Nanobody design against an Lrp/AsnC-family regulator

The target was a transcriptional regulatory protein from Actinomycetota, probably of the Lrp/AsnC family, and this sequence may be a single domain of it: MQRLIETEVMQIVAVTDPIQLGFARQALIGIRATGDTTKLAQQLAAIPAIDYVVLTAGTFDVIAELVCKDDGDLLDLLNLEIRALPGVLSTETLVYLKLVKQQYNWGVK

The starting binder was a nanobody (VHH), numbered sequentially along the chain: QVQLQESGGGLVQAGGSLRLSCAASGSSVSDYTMTWYRQAPGKQREWVATMDKDGNLFYASSVEGRFTLSRDNAKNTVYLQMNSLKPEDTAVYYCNLRDKWNSYWGQGTQVTVSS

Backbone model:
């Protein structure tokens, strides 16, 4: 285990439920956008509260997942950080209520 | 507690330059992603430029080539150098420091560019 990490063959990644760690909100943000969505996705990925950014085809052009402390923090992230980015036409917010299942493949652990 | 103070705003003629400063206390600026935003009267707040923790720089297309971010860790201050200013750059400019858990905002500094 330790030798594999030291040689950079393997990384150990902890997977946690943010609500159990004391965060009150986790949400998926569906984003409809104009222009080049690759640049928008890179800008979203630079926001530290955003853990996950995906370019999609369908109703949304970009999907982002975030964590935050409370409703005020969520409002500020949406209004001041996400919707401030050029090309964002609309956001739809899916606030997580309960994590029912979370599973990762064997190669990660 | 981290506190931010913006300064360096003012009135300037089109084509002129200003340097905005964002001075932090209570923590090191190098531990955060730093972003400048601006808001003109009656408009939505607009992203201007970002320096992430790794030092990567990102600029809105409307300011790229004219604005430059920099950081002085000894003074615990982040700068926005604004050159070739246009009347469209008139706004209150806000500094934001953010990590995964926390977001800190200054009170803003007014920039007014006359034609």
């Amino acid at each position: 285990m330790q030798r594999l990490i030291e040689t950079e063959v393997m990384q150990i990644v902890a997977v946690t439920d943010p609500i159990q760690l004391g965060f009150a909100r986790q949400a998926l943000i569906g984003i409809r956008a104009t222009g080049d969505t690759t640049k928008l996705a890179q800008q979203l990925a630079a926001i530290p509260a955003i853990d996950y950014v995906v370019l999609t085809a369908g109703t949304f052009d970009v999907i982002a997942e975030l964590v935050c402390k409370d409703d005020g923090d969520l409002l500020d992230l949406l209004n001041l950080e996400i919707r401030a980015l050029p090309g964002v036409l609309s956001t739809e917010t899916l606030v997580y209520l309960k994590l029912v299942k979370q599973q990762y493949n064997w190669g990660v652990k | 507690q981290v506190q931010l103070q913006e300064s360096g705003g003012g009135l300037v003629q089109a084509g002129g330059s200003l340097r905005l400063s964002c001075a932090a206390s209570g923590s090191s600026v190098s531990d955060y992603t730093m972003t400048w935003y601006r808001q003109a009267p009656g408009k939505q707040r607009e992203w201007v430029a970002t320096m992430d923790k790794d030092g990567n720089l990102f600029y809105a297309s409307s300011v790229e080539g004219r604005f430059t971010l920099s950081r002085d860790n000894a003074k615990n201050t982040v700068y926005l150098q604004m050159n070739s200013l246009k009347p469209e750059d008139t706004a209150v400019y806000y500094c934001n420091l953010r990590d995964k858990w926390n977001s800190y905002w200054g009170q803003g500094t007014q920039v007014t560019v006359s034609s």

All structures and mutation effects described here were inferred from computer predictions, and none was measured.

Round 1. The binder mutation D99Y ranked worse than the starting design, which remained the parent sequence. D99 sat in CDR3 and only grazed the target's P48. An aromatic ring can stack well against proline, but the tyrosine variant could not be placed on the target with confidence. Tyrosine may have been too bulky here, or the short aspartate may have helped to shape the loop.

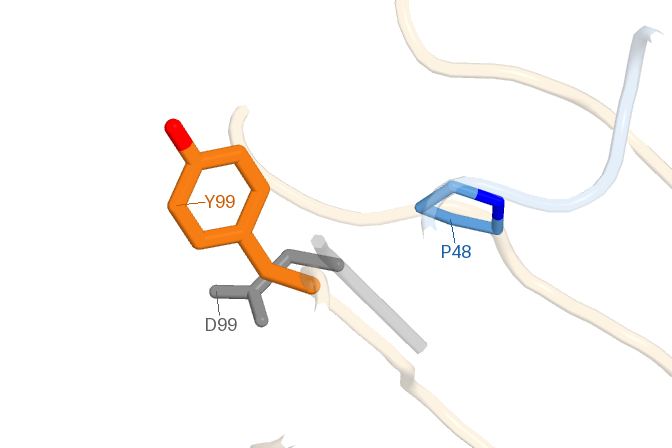
Close-up of D99Y near target P48, with the old side chain in gray, the new one in orange and the target in blue. Dashes in these pictures mark polar contacts in a single prediction; the text follows the consensus of the predictions, so the two can differ.

Round 2. With D99E at the same CDR3 position, the modelled interface deteriorated. Glutamate kept the negative charge and added just one methylene group, yet the slight contact with target P48 gave way to an uncertain binding mode. Charge alone was evidently not enough. Taken with the tyrosine result, this suggested that the length or geometry of aspartate mattered, perhaps to the loop itself, and D99 was kept.

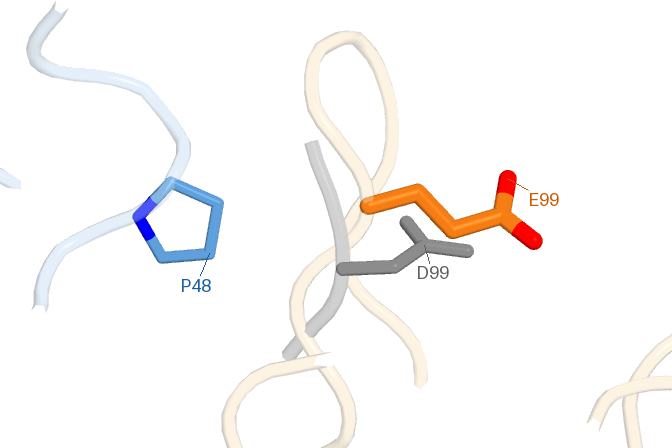
Close-up of D99E beside target P48.

Round 3. R98I, also in CDR3, ranked far lower than the parent sequence. The binder's R98 had packed against target P48, L77 and E81 while forming salt bridges with D73 and E81. Arginine suited this mixed patch because its long stem could lie along nonpolar groups while its broad, charged tip reached the carboxylates. Isoleucine, short and uncharged, could offer only the packing, which probably explained why the variant had no reliable placement.

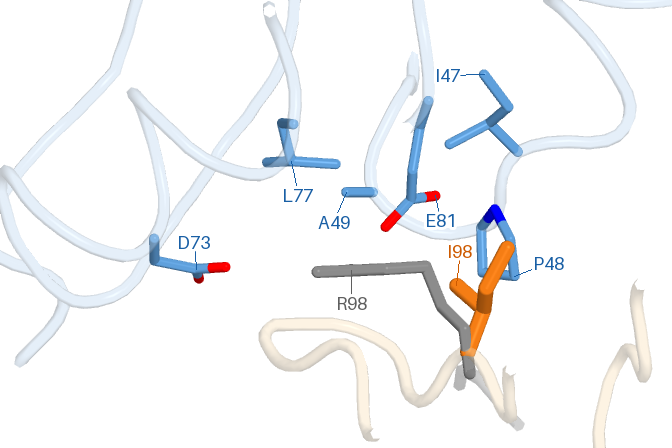
Close-up of R98I, laid onto the earlier design's pose, with target P48, D73, L77 and E81 among the residues drawn.

Round 4. R98M gave a poorer predicted binder and was dropped. Methionine is unbranched and flexible, making it a reasonable mimic of the arginine stem that lay against target P48 and L77. It has nothing to pair with target D73 or E81, however, and the position of the nanobody became uncertain. A long nonpolar chain seemed to do only part of arginine's job.

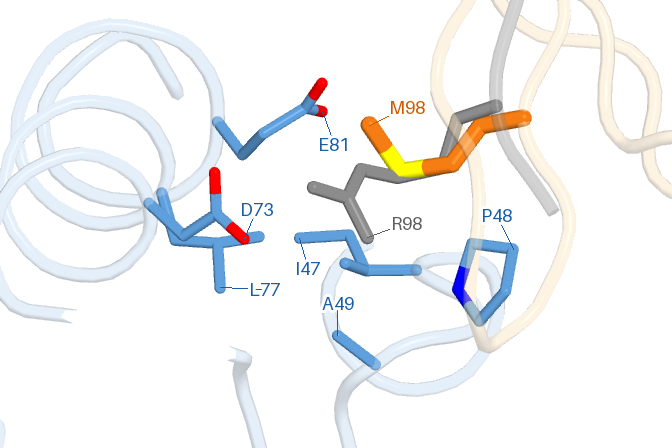
Close-up of R98M with target P48, D73, L77 and E81.

Round 5. The modelled interface deteriorated with S103N. The binder's S103, toward the end of CDR3, had made only a glancing contact with target E81. Asparagine is also polar and can donate hydrogen bonds to a carboxylate, but this variant yielded no dependable arrangement of the two proteins. So faint a contact did not explain the loss, although the larger amide may have fitted poorly near the acidic patch used by the binder's R98.

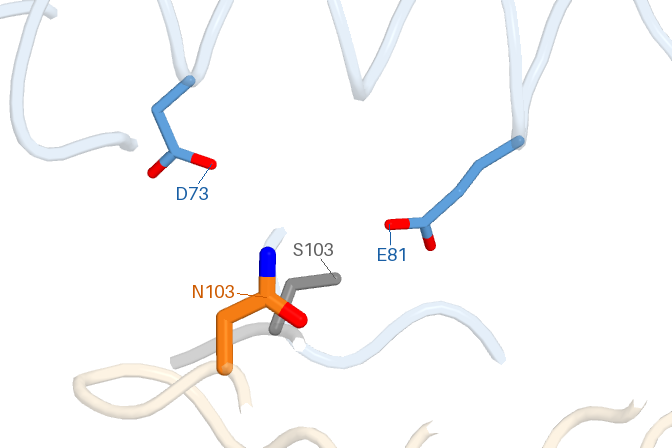
Close-up of S103N near target D73 and E81.

Round 6. T33G, in CDR1, ranked below the parent sequence. The binder's T33 had packed against target P48, a loop residue that R98 also touched. Glycine removed that side chain altogether and allowed the backbone more freedom, and the complex could no longer be modelled confidently. Lost packing against the proline, a looser CDR1 or both could have been responsible.

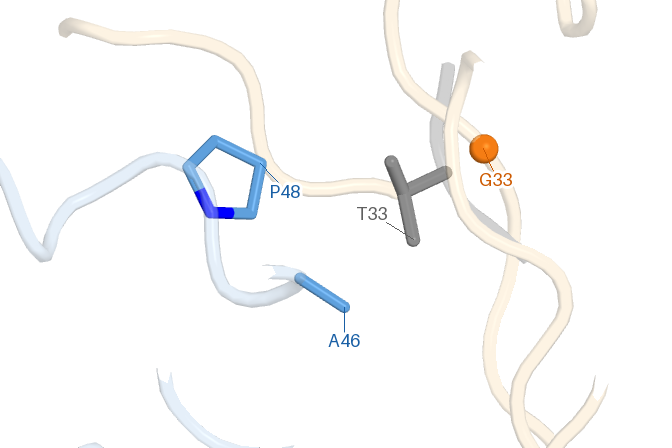
Close-up of T33G with target A46 and P48.

Round 7. S103L also ranked worse. It replaced the small CDR3 hydroxyl at the edge of target E81 with a branched hydrocarbon, and no convincing binding mode emerged. Leucine is a poor partner for a carboxylate, but polar asparagine had fared badly here too. The simplest reading of both results was that the position favored a small side chain, so serine stayed.

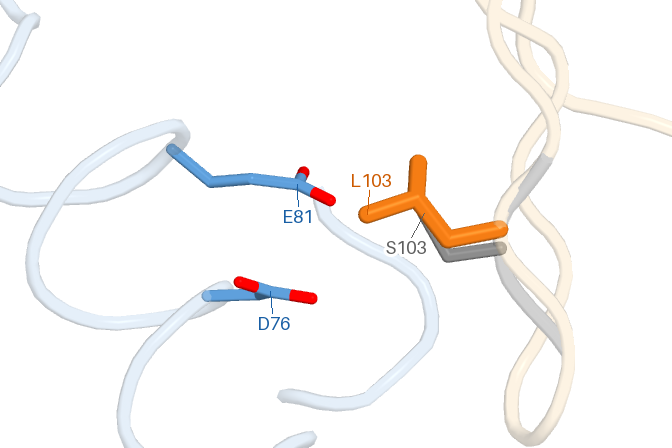
Close-up of S103L near target D76 and E81.

Round 8. R98W was a much poorer predicted binder than the parent sequence. Tryptophan offered a large surface that might have covered target P48 and L77, but its rigid, neutral ring could not reproduce arginine's salt bridges to D73 and E81. Its placement on the target was unresolved. As with isoleucine and methionine, nonpolar surface apparently could not substitute for a long side chain able to engage both acids.

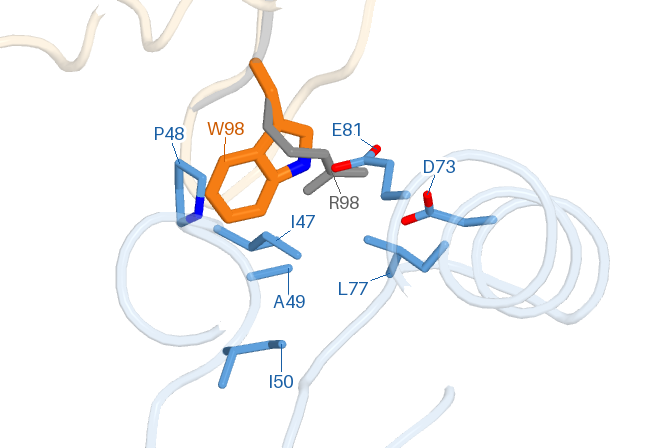
Close-up of R98W, laid onto the earlier design's pose, among target residues including P48, D73, L77 and E81.

Round 9. M34T, in CDR1, ranked higher and became part of the parent sequence. Neither the methionine nor the threonine made a consistent contact with the target, so the contacts did not account for the gain. This position usually points into the core of a nanobody. A smaller, beta-branched residue there may have adjusted how CDR1 presented the neighboring T33 to target P48, but that remained conjecture.

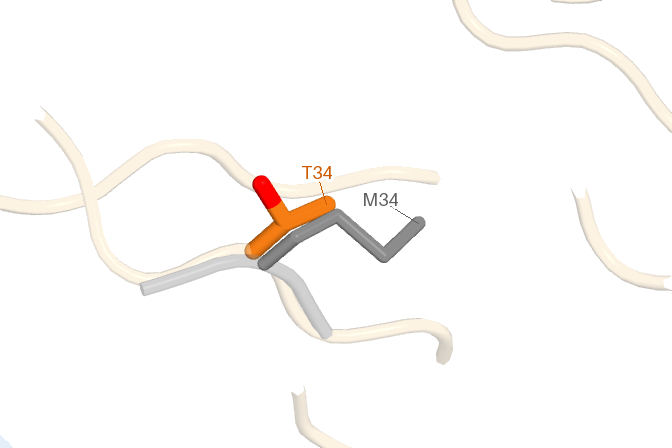
Close-up of M34T, with no target residue near enough to be drawn.

Round 10. Added to the new parent sequence, N96T ranked worse. The binder's N96 lay at the base of CDR3 and just brushed target E81. Threonine kept a polar group but exchanged the amide for a shorter side chain that branches near the backbone, and the resulting complex was too uncertain to interpret. Asparagine may have supported the start of the loop, since its marginal target contact was little to lose.

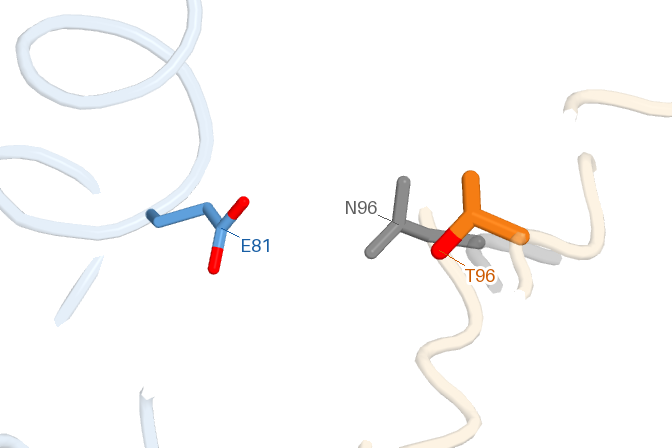
Close-up of N96T beside target E81.

Round 11. R98I, this time in the presence of M34T, again ranked far lower. In the parent sequence, the binder's R98 still rested on target P48, L77 and E81 and paired with D73 and E81. With isoleucine, the nanobody once more had no trustworthy placement. Whatever the CDR1 mutation had contributed, it did not appear to relieve the dependence on this arginine.

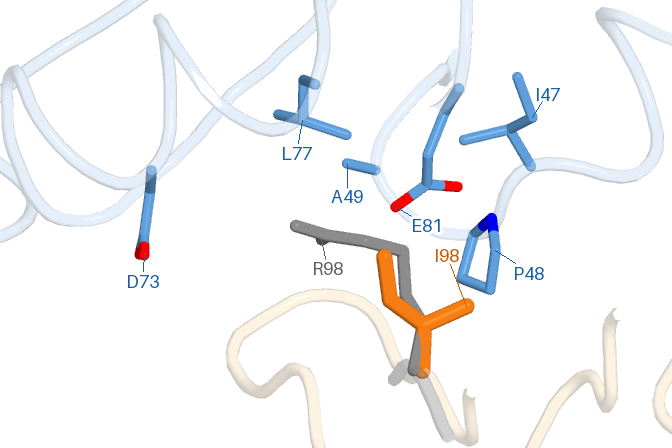
Close-up of R98I with target P48, D73, L77 and E81.

Round 12. K100H left the ranking about level with the parent sequence and was not carried forward. The binder's K100, in CDR3, had formed a salt bridge with target D51 and packed against V67, both strand residues. Histidine instead hydrogen-bonded to the backbone of target P48 and packed against A49 in the adjacent loop. The new contacts seemed to make up for the old ones, suggesting that the D51 salt bridge was replaceable.

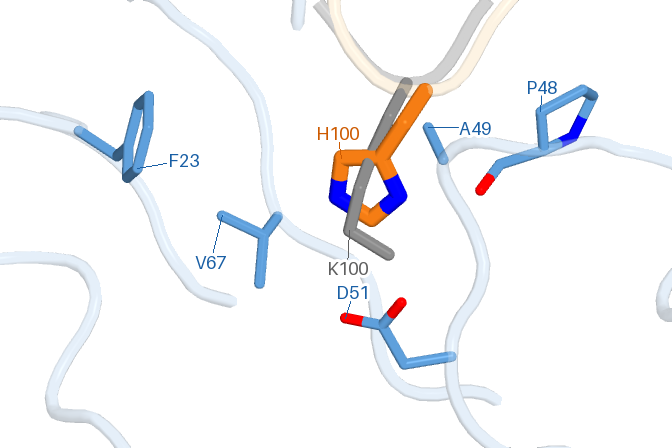
Close-up of K100H with target P48, A49, D51 and V67.

Round 13. The modelled interface improved with W101L, which joined M34T in the parent sequence. The binder's W101, in CDR3, had packed against target F23 and K69, whereas leucine packed against C68 at the end of a strand. Leucine kept the position hydrophobic with a smaller, more adaptable side chain. It may have settled against the target more easily than the broad indole ring, so extra surface was not necessarily an advantage here.

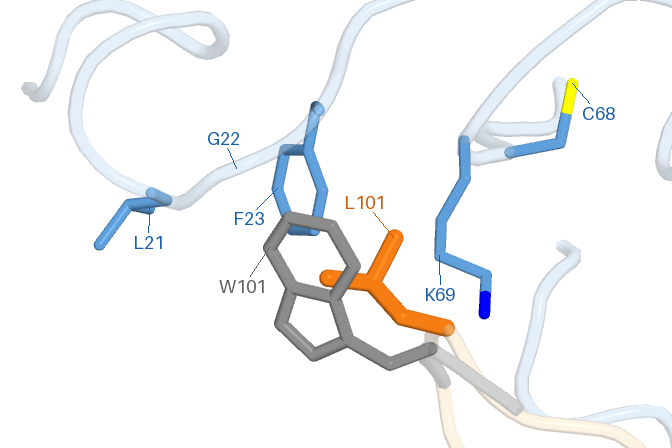
Close-up of W101L with target F23, C68 and K69.

Round 14. S103N, now on the parent sequence carrying M34T and W101L, ranked far worse. This time the complex could be interpreted. Where serine had lightly touched target E81, asparagine lightly touched both D73 and E81. Elsewhere, the backbone-to-backbone hydrogen bond between the binder's framework residue W47 and target A84 disappeared. The larger side chain may have nudged the whole nanobody out of position, in keeping with the earlier signs that this site favored a small residue.

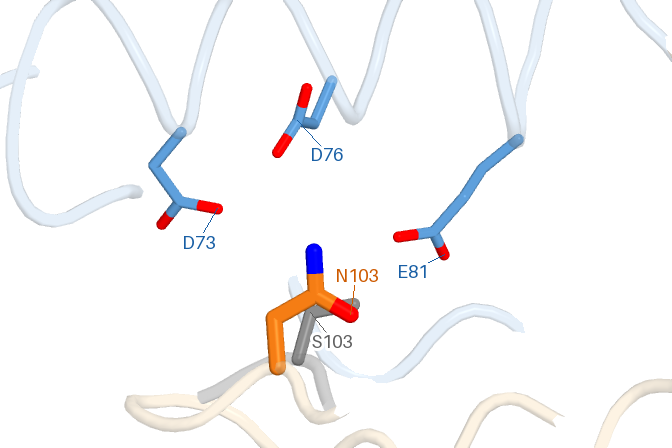
Close-up of S103N near target D73, D76 and E81.

Round 15. F58L, in CDR2, produced a far better predicted binder and was taken into the parent sequence. Phenylalanine had made no lasting contact with the target, while leucine came lightly against Q42, Q43 and A46 on a target helix. These contacts alone seemed too slight for so large a gain. One possibility was that removing the rigid ring let the helix sit more comfortably against the nanobody, whose W47 also packed on target Q43.

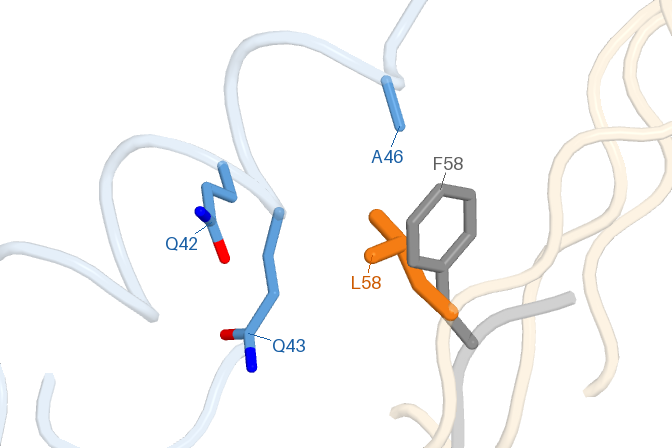
Close-up of F58L with target Q42, Q43 and A46.

Round 16. R98K ranked far below the parent sequence and was discarded. Lysine kept the positive charge, the salt bridge to target E81 and the packing on P48 and E81, and it gained packing on I47. It lost the salt bridge to D73 and the contact with L77. Its shorter chain and compact amine apparently could not span both acids as arginine's guanidinium group had. Across all the substitutions at this position, neither packing nor positive charge seemed sufficient without arginine's reach and shape.

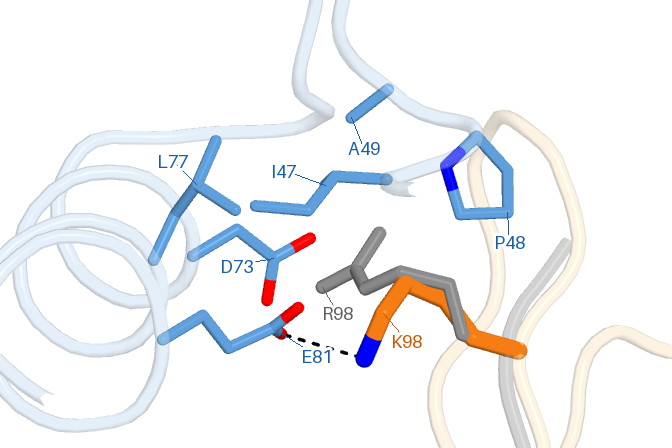
Close-up of R98K with target I47, P48, D73, L77 and E81.

The best design carried M34T, F58L and W101L, ranked far higher than the starting nanobody and had a confidently predicted interface: QVQLQESGGGLVQAGGSLRLSCAASGSSVSDYTTTWYRQAPGKQREWVATMDKDGNLLYASSVEGRFTLSRDNAKNTVYLQMNSLKPEDTAVYYCNLRDKLNSYWGQGTQVTVSS

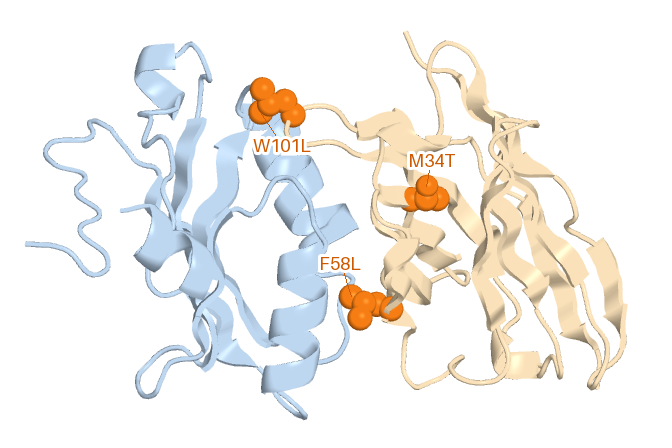
The whole final complex, with the target in pale blue, the binder in pale orange and the side chains that differ from the start as orange spheres.

Overall, the predictions favored a binder that engaged this target through both CDR3 and the framework. The clearest requirement was arginine at binder position 98, bridging target D73 and E81 while packing on P48 and L77, with the binder's T33 also resting on P48. Position 100 accepted either lysine, paired with target D51, or histidine. Position 101 did better with a medium-sized hydrophobic side chain, and in the final model L101 packed against target F23, V67, C68 and K69. Leucine at 58 and threonine at 34 were also favored, for reasons the contacts left largely open.

The framework supplied a broad, mostly nonpolar face. The binder's W47 packed on target Q43, A84, L85 and P86 and formed a backbone hydrogen bond with A84, Y37 lay against E81 and A84, and R45 and W105 covered L80. The binder's Q44 hydrogen-bonded to the backbone of target R83, and S61 to target K39. None of these framework residues was mutated, so their importance rested on the modelled contacts alone.

The predictions argued against replacing binder R98, even with lysine, against reducing T33 to glycine, and against enlarging D99 or S103 or changing N96 to threonine. Those last three residues made only faint contact with the target, yet every mutation tried at them ranked lower, so a lightly contacting CDR3 position was not necessarily free to vary.